Designing a small helical binder for chorismate mutase

A lysine stands in the middle of a helical face of chorismate mutase from Lapidilactobacillus, offering a binder both a charged tip to pair with and a long hydrocarbon stem to lean on. Beside it runs a loop of mostly nonpolar residues whose backbone is open to hydrogen bonds. Our binder is a 94-residue helical protein that lays its second helix across this surface. All structures and binding effects described here are computed predictions, not measurements.

The target sequence: MLEQERAEIDQIDQQLMPLLAQRLQVGQRIAAVKHQHQLPLVDRRREAQVYEQIGQRVPAEQAEYVRTLYADILLVSKQYQARLIKAWQDEADGQSAPDADQSKLK

The starting binder: SRRARRRIERAAEEFDEAVDEAAEPGSEVADEVAREFLDAILEFSVYAKSEEEGERLARAMRKIIRRARREGVLTARGARRIERLIERMLDDLR

A model of the two together, with the target as the first chain:
Amino acid sequence: MLEQERAEIDQIDQQLMPLLAQRLQVGQRIAAVKHQHQLPLVDRRREAQVYEQIGQRVPAEQAEYVRTLYADILLVSKQYQARLIKAWQDEADGQSAPDADQSKLK
Amino acid sequence: SRRARRRIERAAEEFDEAVDEAAEPGSEVADEVAREFLDAILEFSVYAKSEEEGERLARAMRKIIRRARREGVLTARGARRIERLIERMLDDLR
Repeated sequence: MLEQERAEIDQIDQQLMPLLAQRLQVGQRIAAVKHQHQLPLVDRRREAQVYEQIGQRVPAEQAEYVRTLYADILLVSKQYQARLIKAWQDEADGQSAPDADQSKLK
Repeated sequence: SRRARRRIERAAEEFDEAVDEAAEPGSEVADEVAREFLDAILEFSVYAKSEEEGERLARAMRKIIRRARREGVLTARGARRIERLIERMLDDLR
């Protein structure tokens, strides 16, 4: 019962999981550009374009569910980018003003 | 600083909790507001390097709080709790 349907889902997930990882890898390169040029982390116009493309690419009855999924995809990507940028800022601060405070143990 | 970063991360958690307390599960408005606040917190965590930048970014967060109050997804008590956290975040920039 459901073996064929679950196998089809597994095949979809085998493609989807690496694509999500690739998307995060592109996000890392985007974060580097944002850090280098001091660009804003959040780009609402770009996000609106992504949501618009969902309506063009998926059936209307699934579009709202896919938008909900993309809200998390975009959030996780921004969190990942923020973590990277903060780490690079810490490297620059450590070189310019080393943290010698003994109460800050890391 | 590490204390300032923990405070910023806690503010995001506190906002999410405050909205969950006030809103119905599955509320689209609550989800949208929580996401907007997380966006604002992330911007603050990365770019608030001075009192002036911090105050500008804090105004964006306060605008979201006012919207959450208007939409009924944040109580007055919850809003005051989050505002106190924002003030502490600004104090860390001094």

That lysine is the target's K78. At the start, binder D39 forms a salt bridge with it and binder L42 rests against it, while binder E43 and Y47 reach the target loop from L39 to V42. Each mutant is made from the working design, meaning the best binder so far, and compared with it. All replacements are in the binder.

The mutant with Y to R at position 47 shows better predicted binding. The tyrosine, at the end of the second helix, lies against target L39, P40 and L41 and hydrogen bonds to the backbone of L39. The arginine keeps only the contact with P40, and binder E43 also stops packing against target V42. These losses do not explain the gain, but R47 enters the working design.

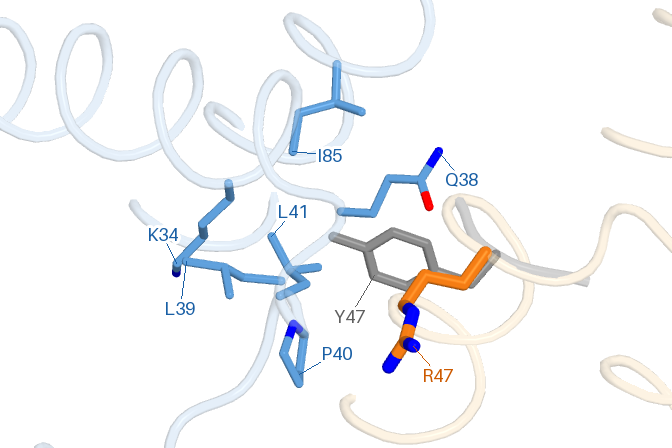
Y to R at position 47, with the old side chain in gray, the new one in orange, and target residues including L39, P40 and L41 in blue. In every panel, a dashed line is a polar contact in that particular model; the description keeps to bonds found in a majority of the models.

Computationally, the binder carrying R to I at position 5, L to A at position 38 and K to L at position 49 binds far less well than the working design. R5, on the first helix, touches target K86 and forms a salt bridge with D90, while K49, in a binder loop, hydrogen bonds to target Q89. Their nonpolar replacements hold no lasting contact. The short A38 hardly reaches target L75, and binder R47 loses P40. Any of these losses could contribute.

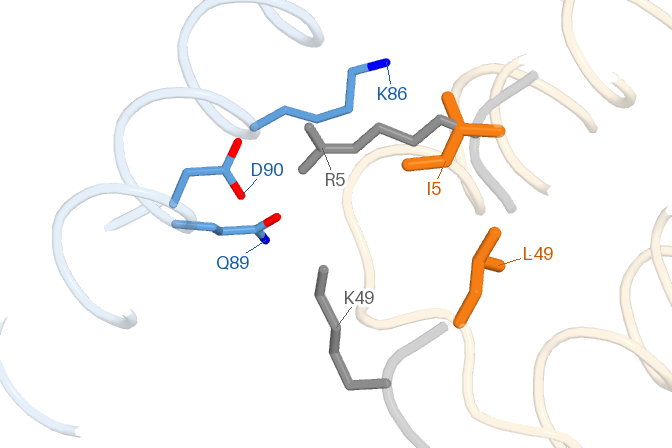
R to I at position 5 and K to L at position 49, near target K86, Q89 and D90.

With D to N at position 39 in place, the binder is expected to hold the target about as before. The aspartate pairs with target K78 but also sits near the like-charged target E47. Neutral asparagine hydrogen bonds to K78 and still touches target V42. Binder R35 gains contact with target L75, and binder E36 a salt bridge with target R44. The gains may simply offset the lost charge pair. The working design keeps D39.

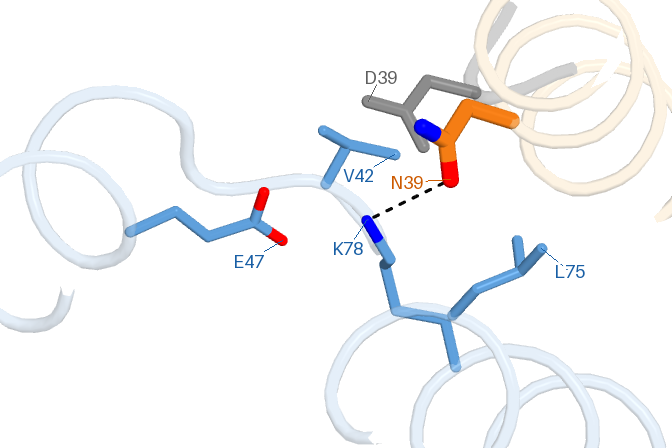
D to N at position 39, among target V42, E47, L75 and K78.

The next mutant combines E to Y at position 36, D to F at position 39 and K to Q at position 49, and its computed binding is far weaker than that of the working design. No reliable bound arrangement emerges, so its contacts are unknown. E36 only grazes target R44, but D39 and K49 have polar partners in target K78 and Q89. A phenyl ring cannot form the salt bridge to K78, which may be part of the trouble.

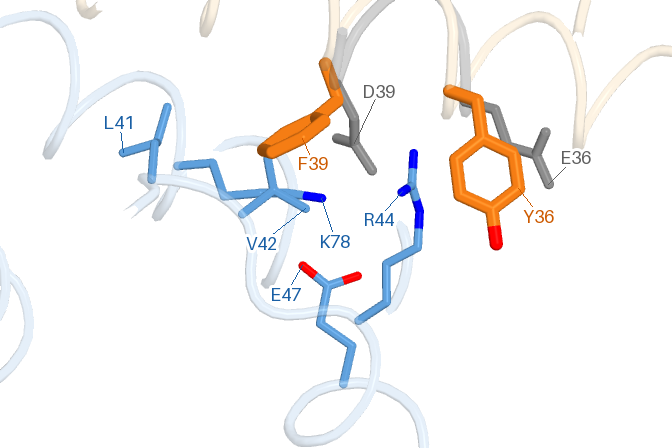
D to F at position 39 and E to Y at position 36, overlaid on the earlier design's pose near target R44, E47 and K78.

So, R to Q at position 5, L to I at position 38 and K to E at position 49 versus the working design: the mutant is predicted to bind more weakly. The salt bridge to target D90 and the side-chain hydrogen bond to Q89 disappear, and Q5, I38 and E49 only brush target K86, L75 and Q89, respectively. Binder V46 picks up a contact with K86, apparently too little to compensate.

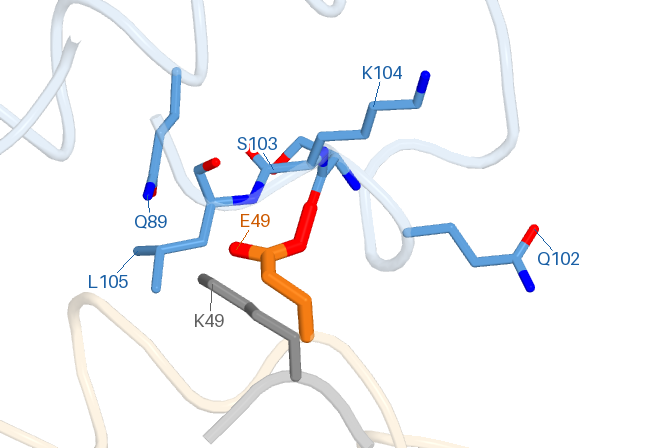
K to E at position 49, with target Q89 and the stretch from Q102 to L105.

For R to H at position 5, R to Q at position 35 and L to V at position 42, the computed verdict is a greatly impaired binder. It has no dependable position on the target. R35 makes only a glancing contact with target A71, so likelier costs are the bridge from R5 to target D90 and the packing of L42 against target K78 and Q79, which a shorter valine may struggle to reach.

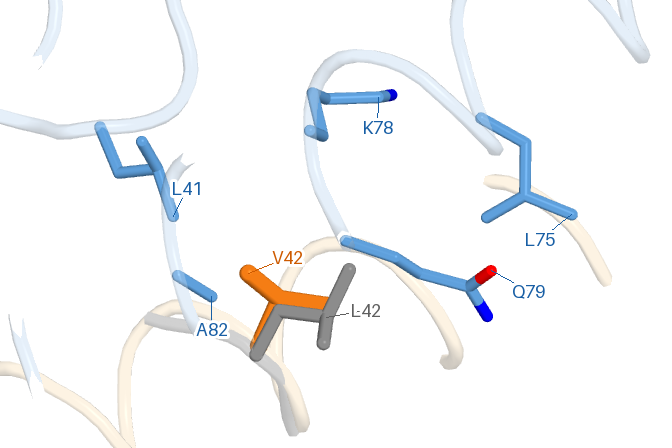
L to V at position 42, facing target L41, K78, Q79 and A82.

The mutant with R to K at position 5, L to G at position 38 and D to K at position 39 shows much poorer predicted binding. Its placement is uncertain, but chemistry suggests reasons. Although K5 preserves a positive charge, glycine removes the side chain that covers target L75, and K39 puts a positive charge where the aspartate attracts target K78.

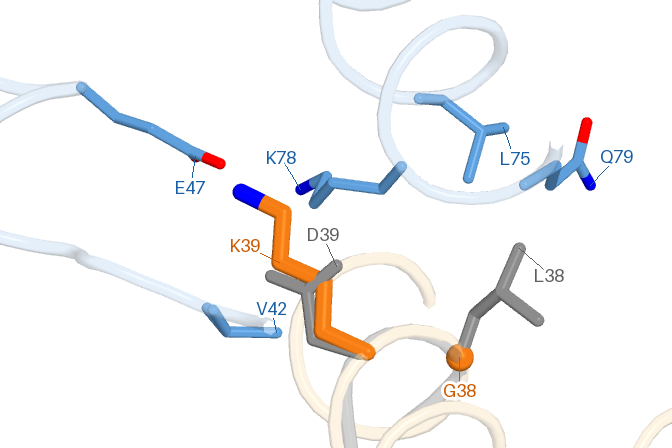
D to K at position 39 and L to G at position 38, overlaid on the earlier design's pose near target E47, L75 and K78.

In the calculations, the binder carrying L to R at position 38, R to Y at position 47 and I to M at position 65 compares very unfavorably with the working design. No convincing complex forms. Restoring tyrosine undoes an earlier gain, and R38 brings a charge to the nonpolar target L75, plausibly a poor match. I65, on the third helix, has no regular target contact, so any effect there is probably indirect.

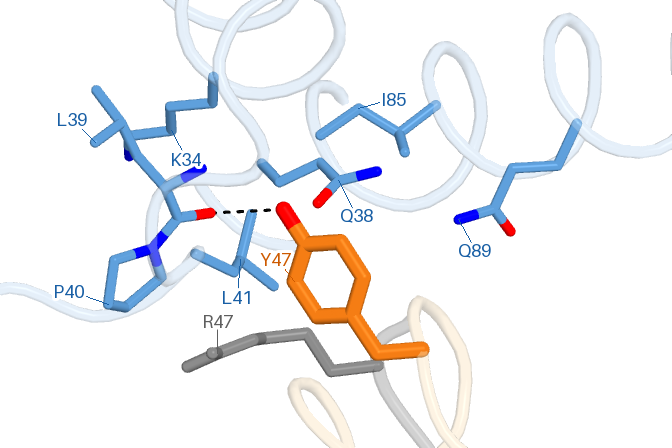
R to Y at position 47, beside target Q38, L39, P40 and L41.

Once L to K at position 42, V to L at position 46 and R to H at position 47 are made, the binder is predicted to hold the target far more loosely. The original residues rest on target K78 and Q79, on A82 and I85, and on P40, respectively. The new ones cannot be placed reliably. K42 might repel K78, and leucine might crowd the space that V46 fills.

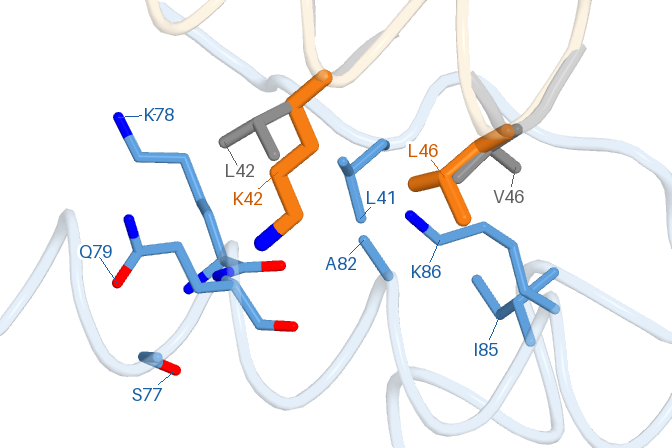
L to K at position 42 and V to L at position 46, overlaid on the earlier design's pose near target K78, Q79, A82 and I85.

Next to be assessed is the mutant with L to M at position 38, D to N at position 39 and I to V at position 64, and its predicted binding is stronger than that of the working design. Flexible, nonpolar methionine keeps the contact with target L75. N39 again hydrogen bonds to target K78, and binder R35 and E36 again engage target L75 and R44. Position 64, on the third helix, has no lasting target contact before or after. Since N39 alone brings the same new contacts without a gain, the benefit presumably involves M38, V64 or the combination. All three replacements carry forward.

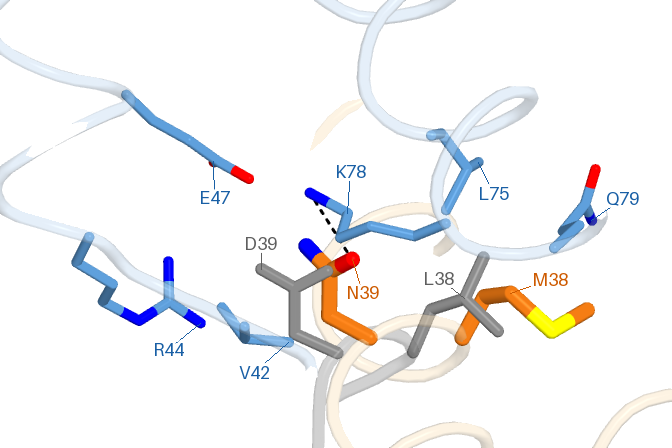
D to N at position 39 and L to M at position 38, near target V42, R44, L75 and K78.

Set E to D at position 36, V to M at position 46 and R to E at position 47 against this new working design, and the mutant binds far more weakly in the model. With no trustworthy structure, we can only infer why. The shorter D36 may miss target R44, methionine may fit poorly against target A82 and I85, and E47 reverses the charge beside target P40.

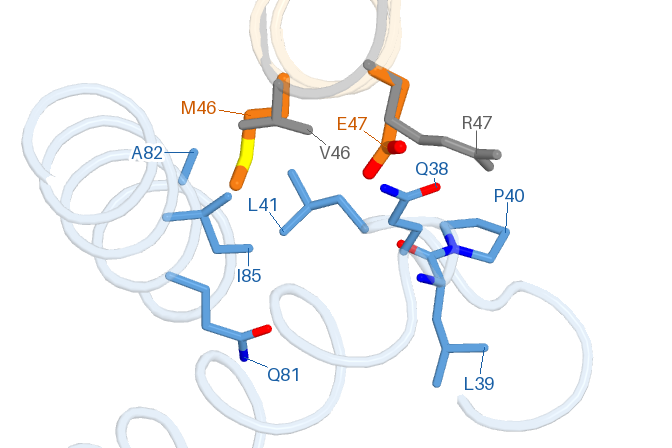
V to M at position 46 and R to E at position 47, overlaid on the earlier design's pose near target P40, A82 and I85.

For S to R at position 45, V to A at position 46 and K to L at position 49, the predicted verdict is a much worse binder. It finds no well-defined fit. S45 sits against target K86, where an arginine would add bulk and a like charge. Alanine offers less surface to target A82 and I85, and a leucine side chain cannot hydrogen bond to target Q89.

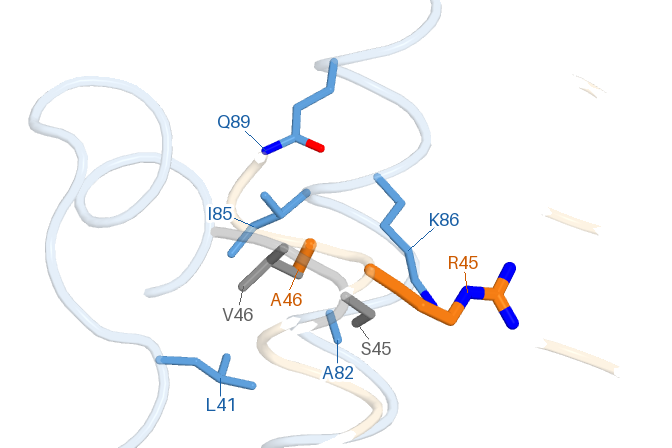
V to A at position 46 and S to R at position 45, overlaid on the earlier design's pose near target A82, I85 and K86.

The mutant with R to F at position 35, E to M at position 43 and K to Q at position 49 shows far poorer computed binding. In the working design, R35 lies across target A71 and L75 and pairs with D72, E43 hydrogen bonds to the backbone of target L41 and V42, and K49 meets target Q89. The mutant's contacts are unresolved, but phenylalanine and methionine seem ill equipped to take over the polar roles.

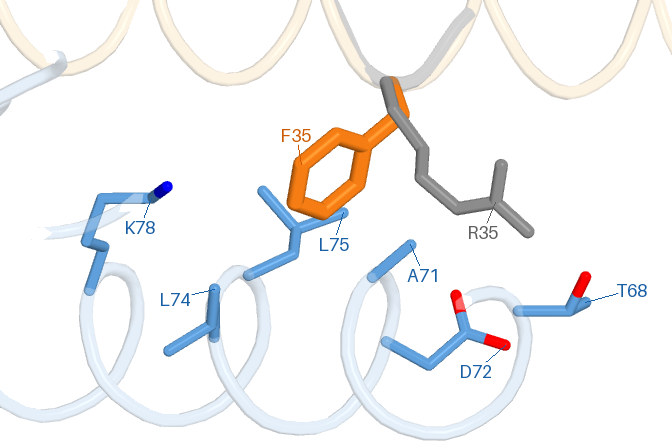
R to F at position 35, overlaid on the earlier design's pose near target A71, D72 and L75.

Computationally, the binder carrying only E to V at position 53 binds much less well than the working design. E53 is on the third helix and has no persistent target contact, yet the mutant loses any clear placement. The contacts do not explain this. Valine is less favorable in helices than glutamate and might disturb the binder's own fold.

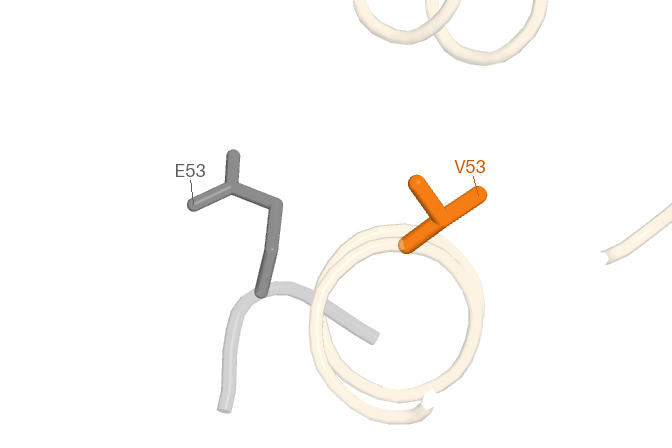
E to V at position 53, overlaid on the earlier design's pose, with no target residue close enough to draw.

With R to L at position 35, L to I at position 42 and V to A at position 46 in place, the binder is expected to grip the target far more loosely. Again the bound arrangement is uncertain. Leucine cannot form the salt bridge to target D72, isoleucine changes the shape presented to target K78 and Q79, and alanine shrinks the side chain facing target A82 and I85. Their separate costs are unknown.

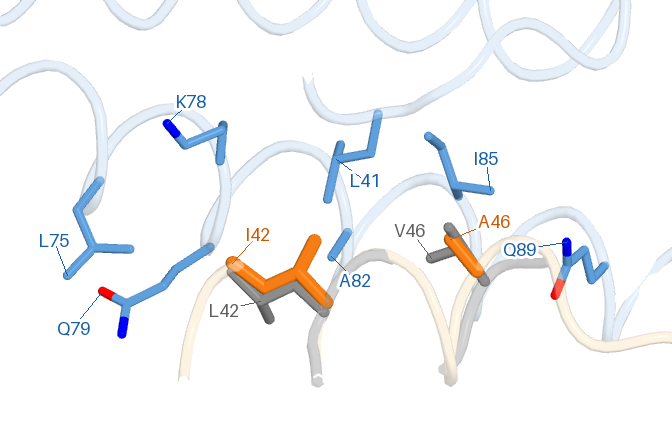
L to I at position 42 and V to A at position 46, overlaid on the earlier design's pose near target K78, Q79, A82 and I85.

The next mutant combines A to G at position 12, A to G at position 40 and R to L at position 88, and its modelled binding is stronger than that of the working design. These positions lie on the first, second and fourth helices, and none holds a target contact before or after. Glycine usually destabilizes helices, so neither contacts nor simple chemistry account for the gain. All three replacements are kept.

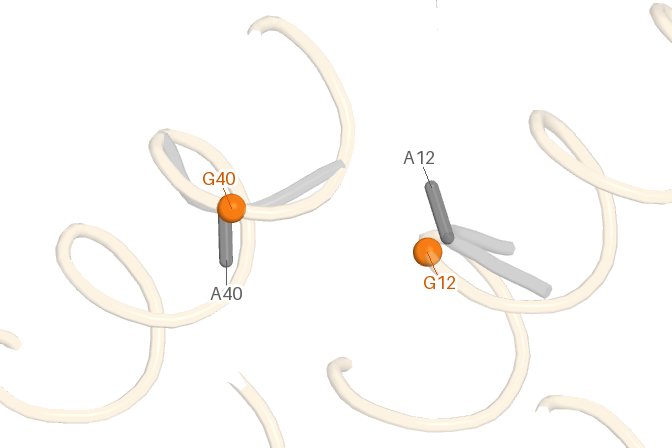
A to G at positions 12 and 40, with no target residue close enough to draw.

This is the best design overall, with a confidently modelled interface and far better predicted binding than the start. It carries G12, M38, N39, G40, R47, V64 and L88.

The final sequence: SRRARRRIERAGEEFDEAVDEAAEPGSEVADEVAREFMNGILEFSVRAKSEEEGERLARAMRKVIRRARREGVLTARGARRIERLIELMLDDLR

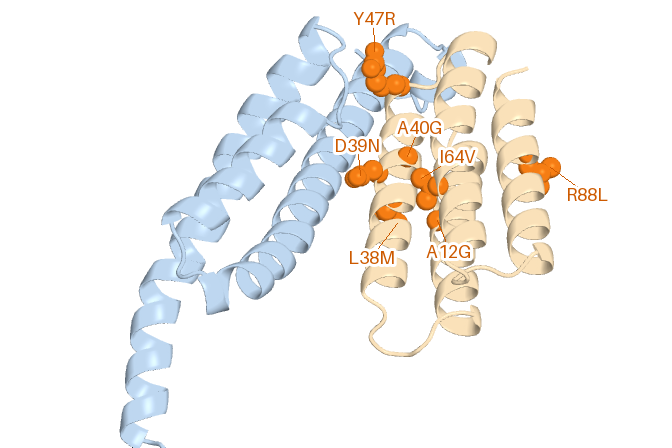
The final complex, with the target in pale blue, the binder in pale orange and the side chains that differ from the start as orange spheres.

The predictions favor a binder whose second helix presents a nonpolar stripe to the target helix: methionine or leucine at 38 for L75, leucine at 42 for K78 and Q79, and valine at 46 for A82 and I85. Polar side chains surround it. Binder E43 holds the target loop's backbone, asparagine or aspartate at 39 meets target K78, and a small serine at 45 sits against target K86. At 47, arginine is favored over tyrosine, and in the final model it touches target P40 and the backbone of Q38. Around the edges, binder R5, R35 and E36 pair with target D90, D72 and R44, and binder K49 hydrogen bonds to target Q89.

The predictions disfavor shrinking or charging the nonpolar stripe, placing positive charges beside target K78 or K86, and stripping away the polar partners, although these lessons come from combined replacements whose effects cannot be separated. They also favor keeping glutamate over valine at binder position 53, a reminder that residues outside the interface can matter too.